The target is an arylacetamide deacetylase from a flowering plant (Pentapetalae), or possibly one domain of it: MLLLFLLTTGKLRSTLSQPHMKIQWLLSNGIASHSNGDGPEPWLNNHADFHRVFLGGDSSGANIAHNLAMAAGNPETGLDIGLLGIALVHPYFWGSVPIGSEAGYPDDKFLVNRGYVDRVWPFICPSNPDNDDPRVNPVAEGAPSLAGLGCKRVLVCVAEHDVLKDRGRLYYEALSRSGWMGVAEIFETRGEHHGFHCYFLEREKSKELTQRLAAFYKTDAPRF

The starting design is a 63-residue minibinder: MKKGKIHIFKYDDEKEIEERMEEEEKSKYDIVIFPIYEPSEPVDKEELERIKKFLERLLEVLI

Predicted complex (target, then binder):
């Protein structure tokens, strides 16, 4: 099994105007060059199962994992990484029109609130500051069909008190209705906030999420 | 017992990635972290360490 975990560290600023292109280049040269077992990296050739490649990410890393999987499903991109699945933990998706509980989040109670999230994408991508850009809103009108997602399995994880939760649910529902030829799963954690599994590693809810992710990867993992 | 290790790529330069991947210990990794850094943004080391600890526990459950 080869698990690639995509994360963005620090404050997101200005580079996400072309984030998937830079990551596509790194993944195309790194993983795709190894898909036949003759790539330049001996440790990937010797120890990786290129039939069982997963992308994982949380928050903005989950957004990038989704957009890479869309690119992998589009033959025009030339990205041929053979993804089996993606795990999207508390994914960063948004939109210009509030949905569900988004209007009910107080601006002053959380580090991440609706007012903050409205400003993130315009800050990251000033060339197209629209929160309905398909890179941040994959279910927007005119967005590429989710049926084209270039993997076979998706796990979406959401947290009850995460401002992003309803965008994660909407993504799961839209993917499930798209005619996509794969299996979508959703895992909801009650009583927890965005990124709780990293901030509060010892909580039972964090252990449950860790076990759920492991079960997702293990269903298609090599036997021990 | 399966030996699992976590490798963290700090660079978006292909040459630096190649130089770091020549070490014998890299041939034993089951999980590869690909952190994406903004060249103009500071690295949040505390966030990175929290994520690393989470991934180490995920690896323990996978084994």
């Amino acid at each position: 099994m080869l698990l690639l975990f995509l994360l963005t560290t620090g404050k997101l600023r200005s580079t996400l105007s072309q984030p998937h292109m830079k990551i596509q280049w790194l993944l195309s040269n790194g993983i795709a060059s190894h898909s036949n077992g003759d790539g330049p990296e001996p440790w990937l050739n010797n120890h990786a199962d290129f039939h069982r490649v997963f992308l994982g990410g949380d928050s903005s890393g989950a957004n990038i994992a989704h957009n890479l999987a869309m690119a992998a499903g589009n033959p025009e991109t030339g990205l041929d990484i053979g993804l089996l699945g993606i795990a999207l933990v508390h994914p960063y998706f948004w939109g210009s029109v509030p949905i569900g509980s988004e209007a009910g989040y107080p601006d002053d109670k959380f580090l991440v609130n609706r007012g903050y999230v409205d400003r993130v994408w315009p800050f990251i991508c000033p060339s197209n500051p629209d929160n309905d850009d398909p890179r941040v809103n994959p279910v927007a009108e005119g967005a590429p069909s989710l049926a084209g997602l270039g993997c076979k399995r998706v796990l979406v994880c959401v947290a009850e008190h995460d401002v992003l939760k309803d965008r994660g649910r909407l993504y799961y529902e839209a993917l499930s209705r798209s005619g996509w030829m794969g299996v979508a799963e959703i895992f909801e954690t009650r009583g927890e906030h965005h990124g709780f599994h990293c901030y509060f590693l010892e909580r039972e809810k964090s252990k449950e999420l860790t076990q759920r992710l492991a079960a997702f990867y293990k269903t298609d993992a090599p036997r021990f | 017992m399966k030996k699992g290790k976590i490798h963290i790529f700090k660079y978006d330069d292909e040459k630096e990635i190649e130089e770091r991947m020549e070490e014998e210990e890299k041939s034993k990794y089951d999980i590869v972290i690909f952190p994406i850094y903004e060249p103009s943004e500071p690295v949040d080391k505390e966030e990175l360490e929290r994520i690393k600890k989470f991934l180490e526990r995920l690896l323990e459950v996978l084994i």

Every structure here is computed, and every change in binding is judged by prediction rather than experiment.

At the outset, the binder's second strand pairs with the target's strand at Leu2 to Leu7. Its second helix lies against target Cys198, Leu201, Leu213 and Ala214, while its first reaches target Trp25 and Trp43. Each candidate is made from the best design so far, the parent, and compared with it.

What is the verdict on Asp12Glu with Ile33Lys?

Result: Detrimental, by prediction. In the parent, loop residue Asp12 grazes target Lys22, and strand residue Ile33 grazes target Phe5 and Leu7. The candidate cannot be placed reliably. A charge beside that hydrophobic strand may be costly, but neither change is tested alone.

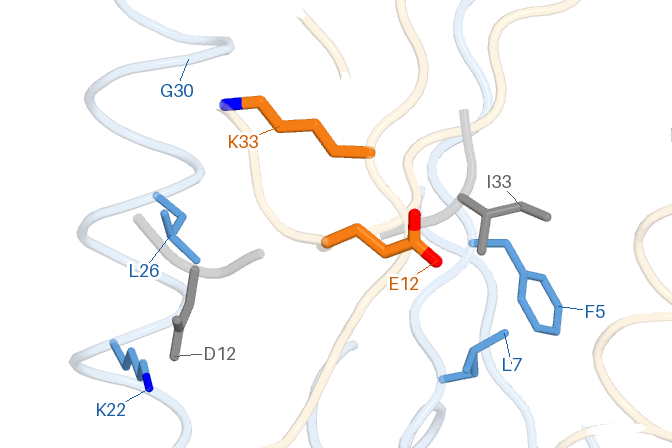
Asp12Glu and Ile33Lys overlaid on the parent's pose near target Phe5, Leu7 and Lys22, with old side chains gray, new ones orange and target residues blue. Throughout, dashed lines are the polar contacts of just the one model drawn; only those that persist from model to model count as bonds in the text.

How would you characterise the impact of Val61Glu on the bound state?

Result: The modelled complex is stabilised. Near the end of the second helix, Glu61 keeps valine's contact with target Gln211 and its backbone hydrogen bond to Lys218, but leaves Ala214. The pose shifts, bringing binder Tyr11 against target Ile23. A polar residue may suit this edge of the site. The change carries forward.

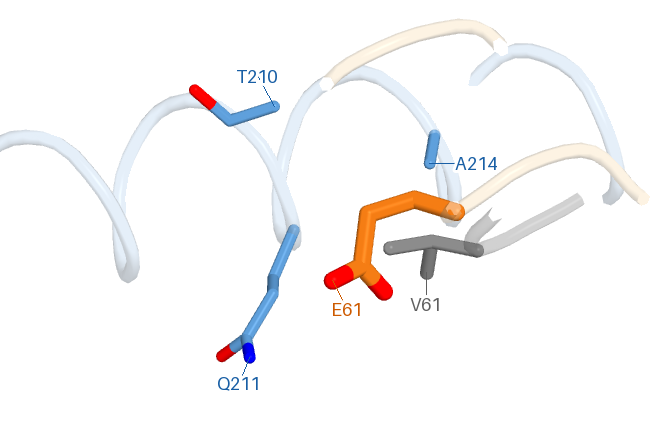
Val61Glu beside target Thr210, Gln211 and Ala214.

Which way does affinity move with Glu25Lys and Tyr29Asn?

Result: Sharply upward, in the prediction. Glu25, on the first helix, has no steady partner. In a shifted pose, Lys25 hydrogen-bonds to target Asn46 and lies against Asp49 and Phe50. Reversing the charge near an aspartate plausibly helps, though loop position 29, with no lasting contact either way, could contribute indirectly. Both changes are kept.

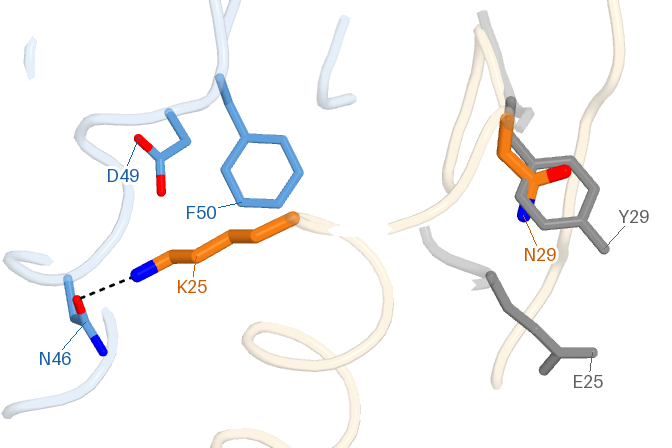
Glu25Lys and Tyr29Asn with target Asn46, Asp49 and Phe50, the old binder overlaid on the new pose.

Does Glu38Asp make the binder bind better?

Result: No, predicted binding is far worse. This loop residue trades contacts with target His20 and Ile23 for a salt bridge to Lys22. The binder moves, and its Lys25 loses target Asn46 and Asp49, which may outweigh the new bridge.

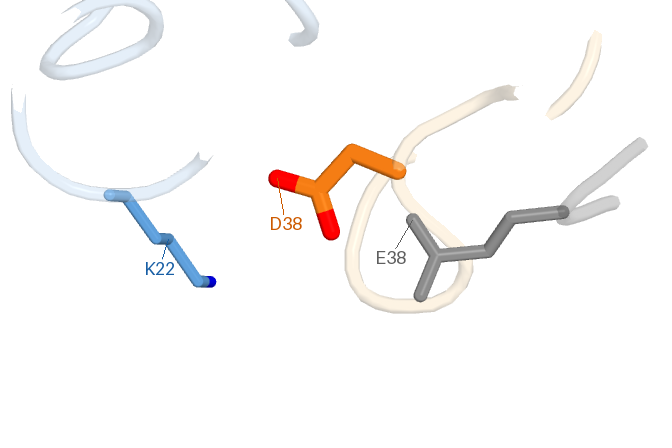
Glu38Asp near target Lys22, the old binder overlaid on the new pose.

Your verdict on His7Arg with Met21Phe?

Result: Predicted to be detrimental. Position 7, on the first strand, has no steady target contact before or after. On the first helix, Phe21 keeps methionine's contact with target Trp43 and exchanges His47 for Phe5. As the pose shifts, binder Ile17 and Glu18 lose that tryptophan, a possible source of the penalty.

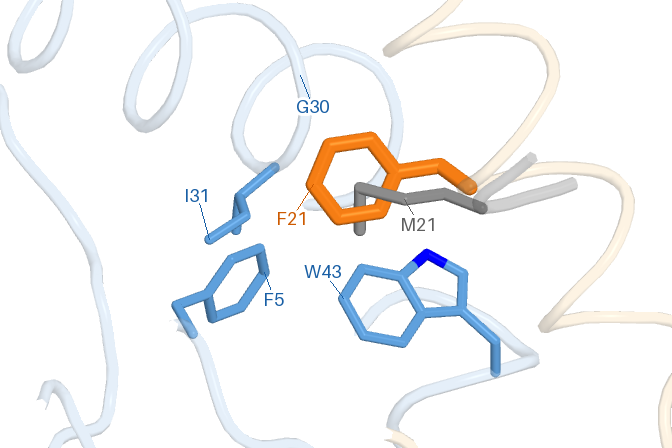
Met21Phe near target Phe5, Ile31 and Trp43, the old binder overlaid on the new pose.

What do Glu14Pro and Leu58Gln do to the bound state?

Result: They greatly destabilise it in the model, and no dependable pose emerges. The parent's Glu14 forms a salt bridge with target Lys22, and its Leu58 nestles among target Thr210, Leu213, Ala214 and Tyr217. Proline removes the charge and may disturb the first helix, while glutamine puts a polar group on the second helix's hydrophobic face. Either could be responsible.

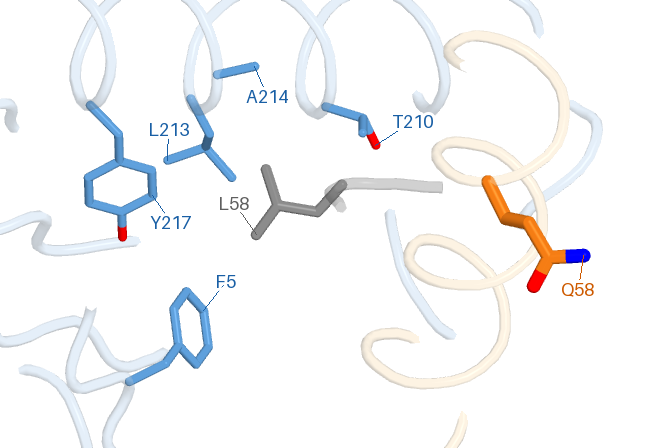
Leu58Gln overlaid on the parent's pose among target Thr210, Leu213, Ala214 and Tyr217.

Where does affinity go with Pro39Gln and Lys53Trp?

Result: Steeply downward, as computed. Loop position 39 has no steady partner in either form, and Trp53, on the second helix, touches target Leu201 as lysine does. These contacts explain little, but the pose shifts, breaking the links from binder Glu14 to target Lys22 and from binder Lys25 to target Asn46.

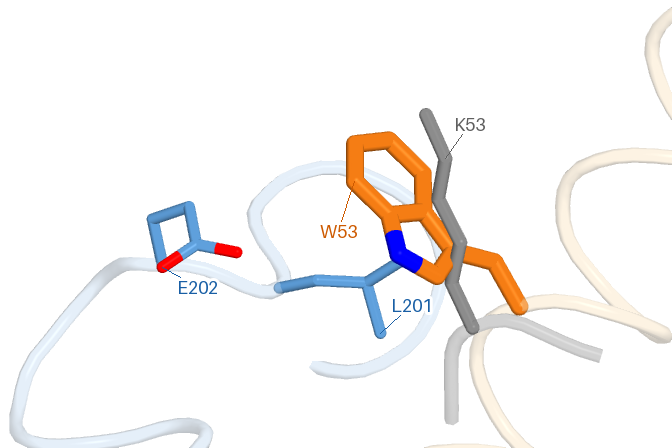
Lys53Trp beside target Leu201 and Glu202.

Do Tyr11Leu and Pro35Ala improve binding?

Result: Yes, predicted binding goes up. Loop residue Tyr11 rests on target Lys22, whereas Leu11 meets target Thr15 and Ile23. In the second strand, Ala35 brushes target Leu6, where proline has no steady contact. Binder Ile17 leaves target Trp43 for Leu26, and binder Met21 and Lys25 reach target Gly30. Leucine may fit the nonpolar patch better, and alanine may regularise the strand by restoring a backbone NH. Both carry forward, their contributions unseparated.

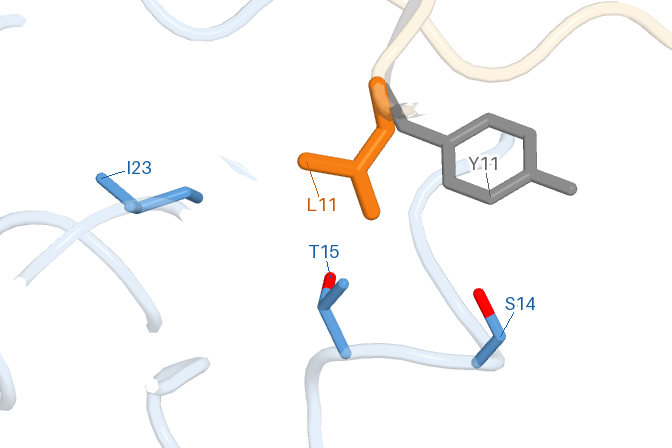
Tyr11Leu near target Ser14, Thr15 and Ile23, the old binder overlaid on the new pose.

What is the verdict on Glu38Asp in this new parent?

Result: Neutral, by prediction. Glu38 now only skims target Arg13 and Ser14, and Asp38 skims target Gly10, so there seems little to lose. The same change can be costly in one parent and harmless in another.

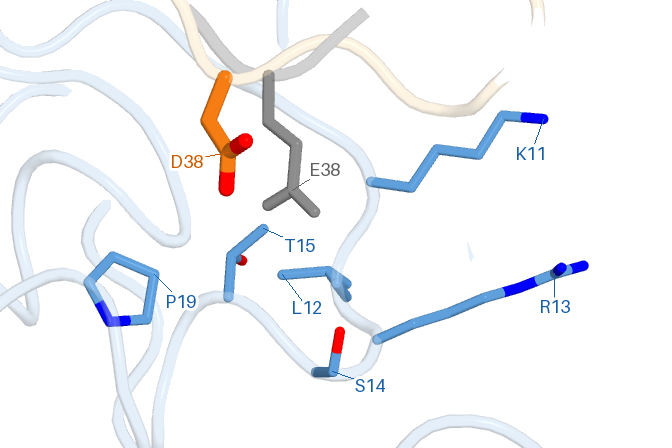
Glu38Asp near target Lys11, Arg13, Ser14 and Thr15.

How does Arg57Thr affect the bound state?

Result: Its predicted stability is about the same. Arg57, on the second helix, lies against target Leu201, hydrogen-bonds to its backbone and forms a salt bridge with Glu202. Threonine gives all this up and touches target Thr210. Perhaps those polar links gain little over contact with water. The parent stays.

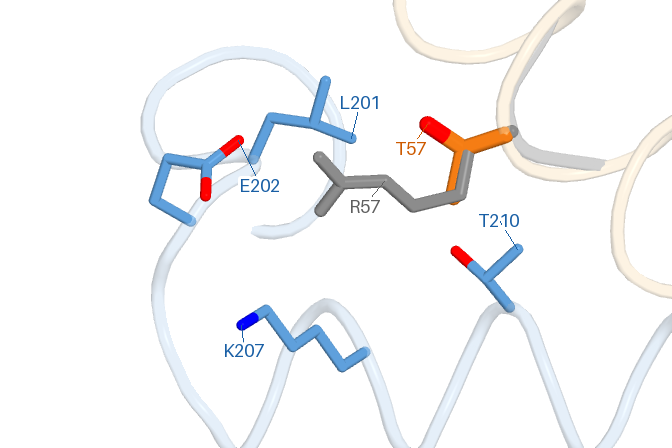
Arg57Thr among target Leu201, Glu202, Lys207 and Thr210.

Which direction does affinity take with Met21Phe and Pro39Gly?

Result: Neither; predicted affinity stays put. Met21 touches target Phe5, Gly30 and Ile31, while the ring reaches target Leu3, Phe5, Gly30 and Phe50. Binder Gly39 adds a backbone hydrogen bond to target Arg13, but binder Lys25 loses its bond to target Gly30. Gains and losses may cancel, and neither change is kept.

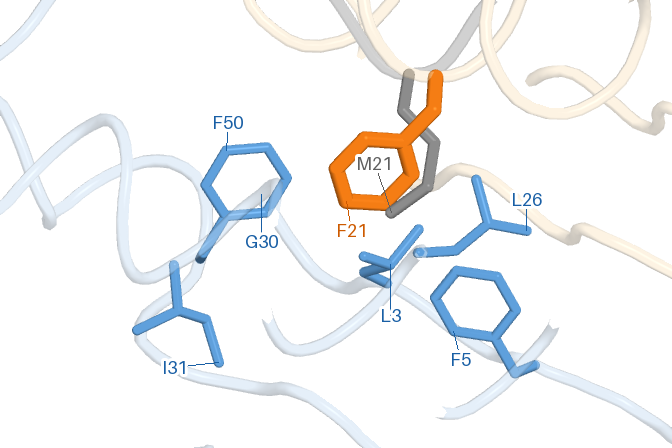
Met21Phe among target Leu3, Phe5, Gly30, Ile31 and Phe50.

Does the binder hold on better with Met21Tyr and Val32Tyr?

Result: No, it is predicted to bind worse. Tyr21 trades methionine's contacts for target Leu3 alone. Tyr32 preserves the strand pairing and touches target Met1, but lacks valine's contact with Leu3. Binder Lys25 also loses its hydrogen bond to target Gly30 and its contact with Phe50. Two bulky, hydroxyl-bearing rings may be more than this hydrophobic patch accommodates.

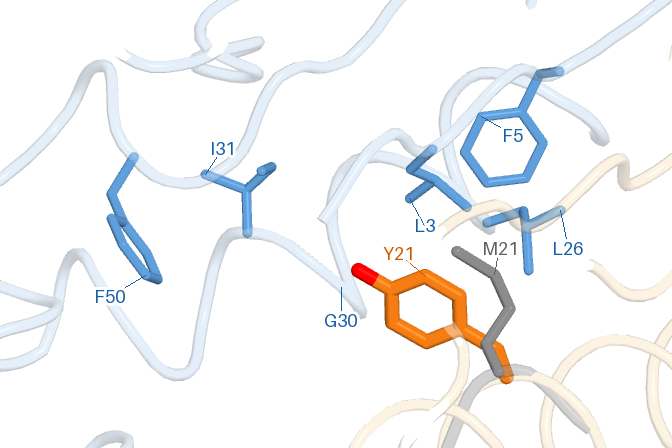
Met21Tyr among target Leu3, Phe5, Gly30, Ile31 and Phe50.

And the verdict on Glu18Tyr with Phe34Met?

Result: Neutral in the model. On the first helix, position 18 moves from target Leu26 to Trp25, Asn29 and Gly30. Strand residue Met34 keeps phenylalanine's contacts with target Leu3 and Phe5 and its backbone bonds to Leu4 and Leu6, suggesting that a ring is not essential here. The parent stands.

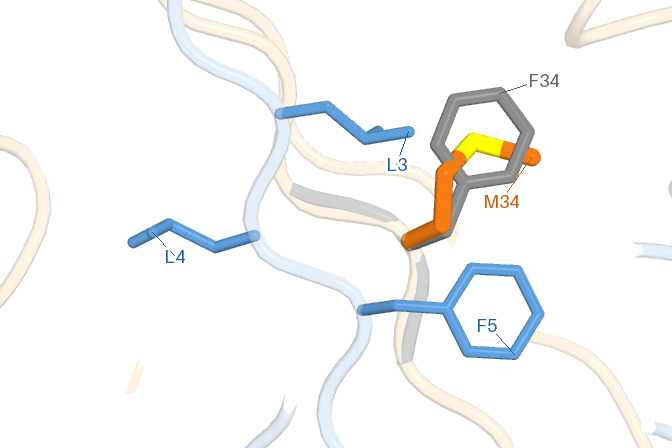
Phe34Met against target Leu3, Leu4 and Phe5.

What becomes of the bound state with Asp30Val and Ile33Trp?

Result: It is strongly destabilised, by prediction. Loop position 30 switches its backbone pairing from target Leu2 to Met1. Ile33 lies on target Leu4 and Leu6, whereas tryptophan meets target Leu3, Phe5 and Tyr217, and binder Leu58 loses that tyrosine. The large ring may upset the strand's fit, though the loop change could share the blame.

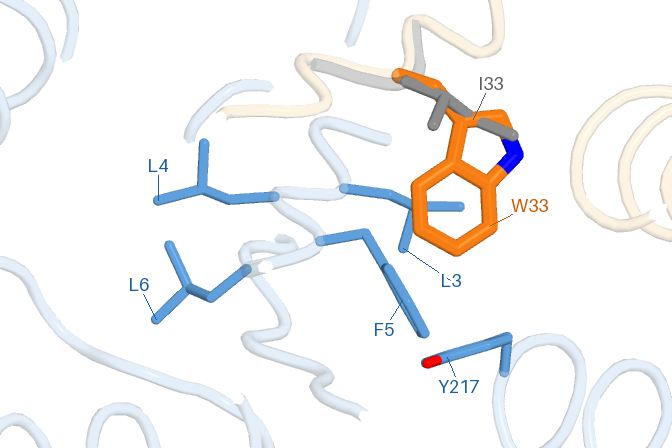
Ile33Trp beside target Leu3 to Leu6 and Tyr217.

Which way does Glu22Leu move affinity?

Result: Nowhere much, as computed. This first-helix position grazes target Asn29 as glutamate and target His34 as leucine. It appears too peripheral for added hydrophobicity to pay, and the change is dropped.

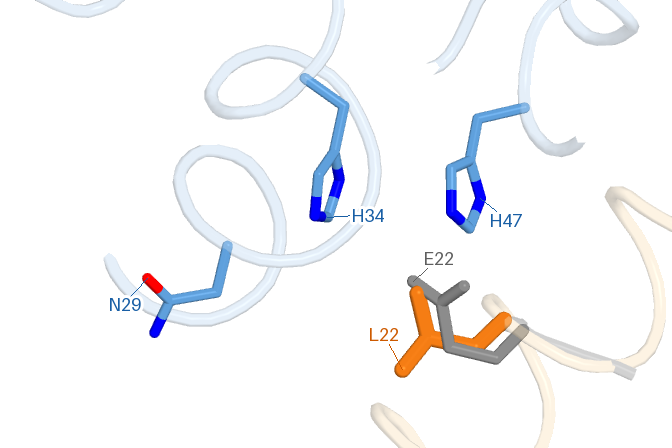
Glu22Leu near target Asn29, His34 and His47.

Do Glu22Ile and Glu61His strengthen binding?

Result: No, predicted binding stays about the same. Ile22 loses the faint contact with target Asn29. His61 reproduces glutamate's contacts in this parent, touching target Gln211 and Ala214 with a backbone hydrogen bond to Lys218. A negative charge therefore seems unnecessary there. Neither change is kept.

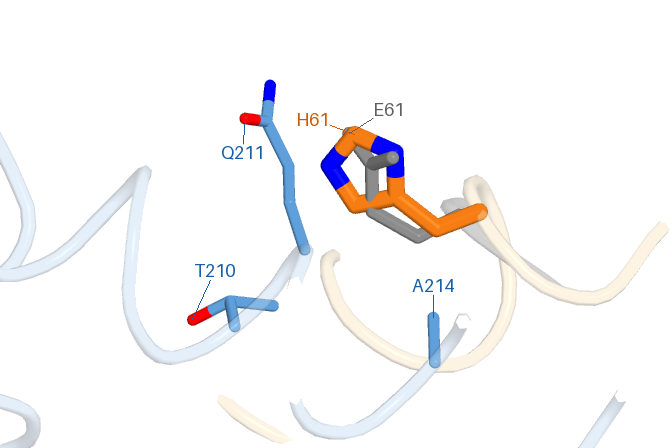
Glu61His beside target Thr210, Gln211 and Ala214.

The best design overall carries Tyr11Leu, Glu25Lys, Tyr29Asn, Pro35Ala and Val61Glu, and is predicted to bind far better than the start, with a confidently modelled interface: MKKGKIHIFKLDDEKEIEERMEEEKKSKNDIVIFAIYEPSEPVDKEELERIKKFLERLLEELI

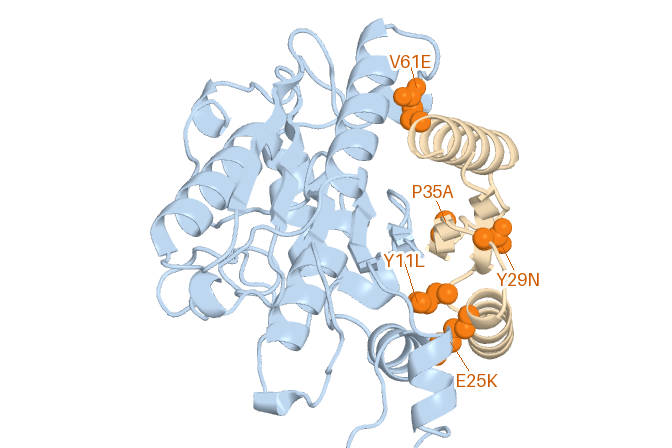
The final complex, with the target pale blue, the binder pale orange and side chains that differ from the start as orange spheres.

So what does this target want? The predictions favor a binder strand whose backbone at positions 30, 32, 34 and 36 pairs with target Leu2 to Thr8, with hydrophobic side chains at 31 to 34 and 36. On the second helix, they favor nonpolar Phe54, Leu58 and Leu62 against the surface around target Leu201, Leu213, Ala214 and Tyr217, although 54 and 62 are supported by contacts alone. A polar residue, glutamate or histidine, suits position 61.

Elsewhere on the binder, they favor Leu11 together with Ala35, and Lys25 together with Asn29. Lys25 ends up hydrogen-bonded to the backbone of target Gly30 and resting on target Phe50. Binder Glu14 pairs with target Lys22, and position 21 supplies a hydrophobic side chain, with methionine the safest choice.

The predictions argue against lysine or tryptophan at 33, proline at 14, glutamine at 58, tyrosines at 21 and 32, and Gln39 with Trp53, though all these warnings come from paired changes. Positions 18, 22 and 57 appear tolerant, while tolerance at 38 depends on the parent.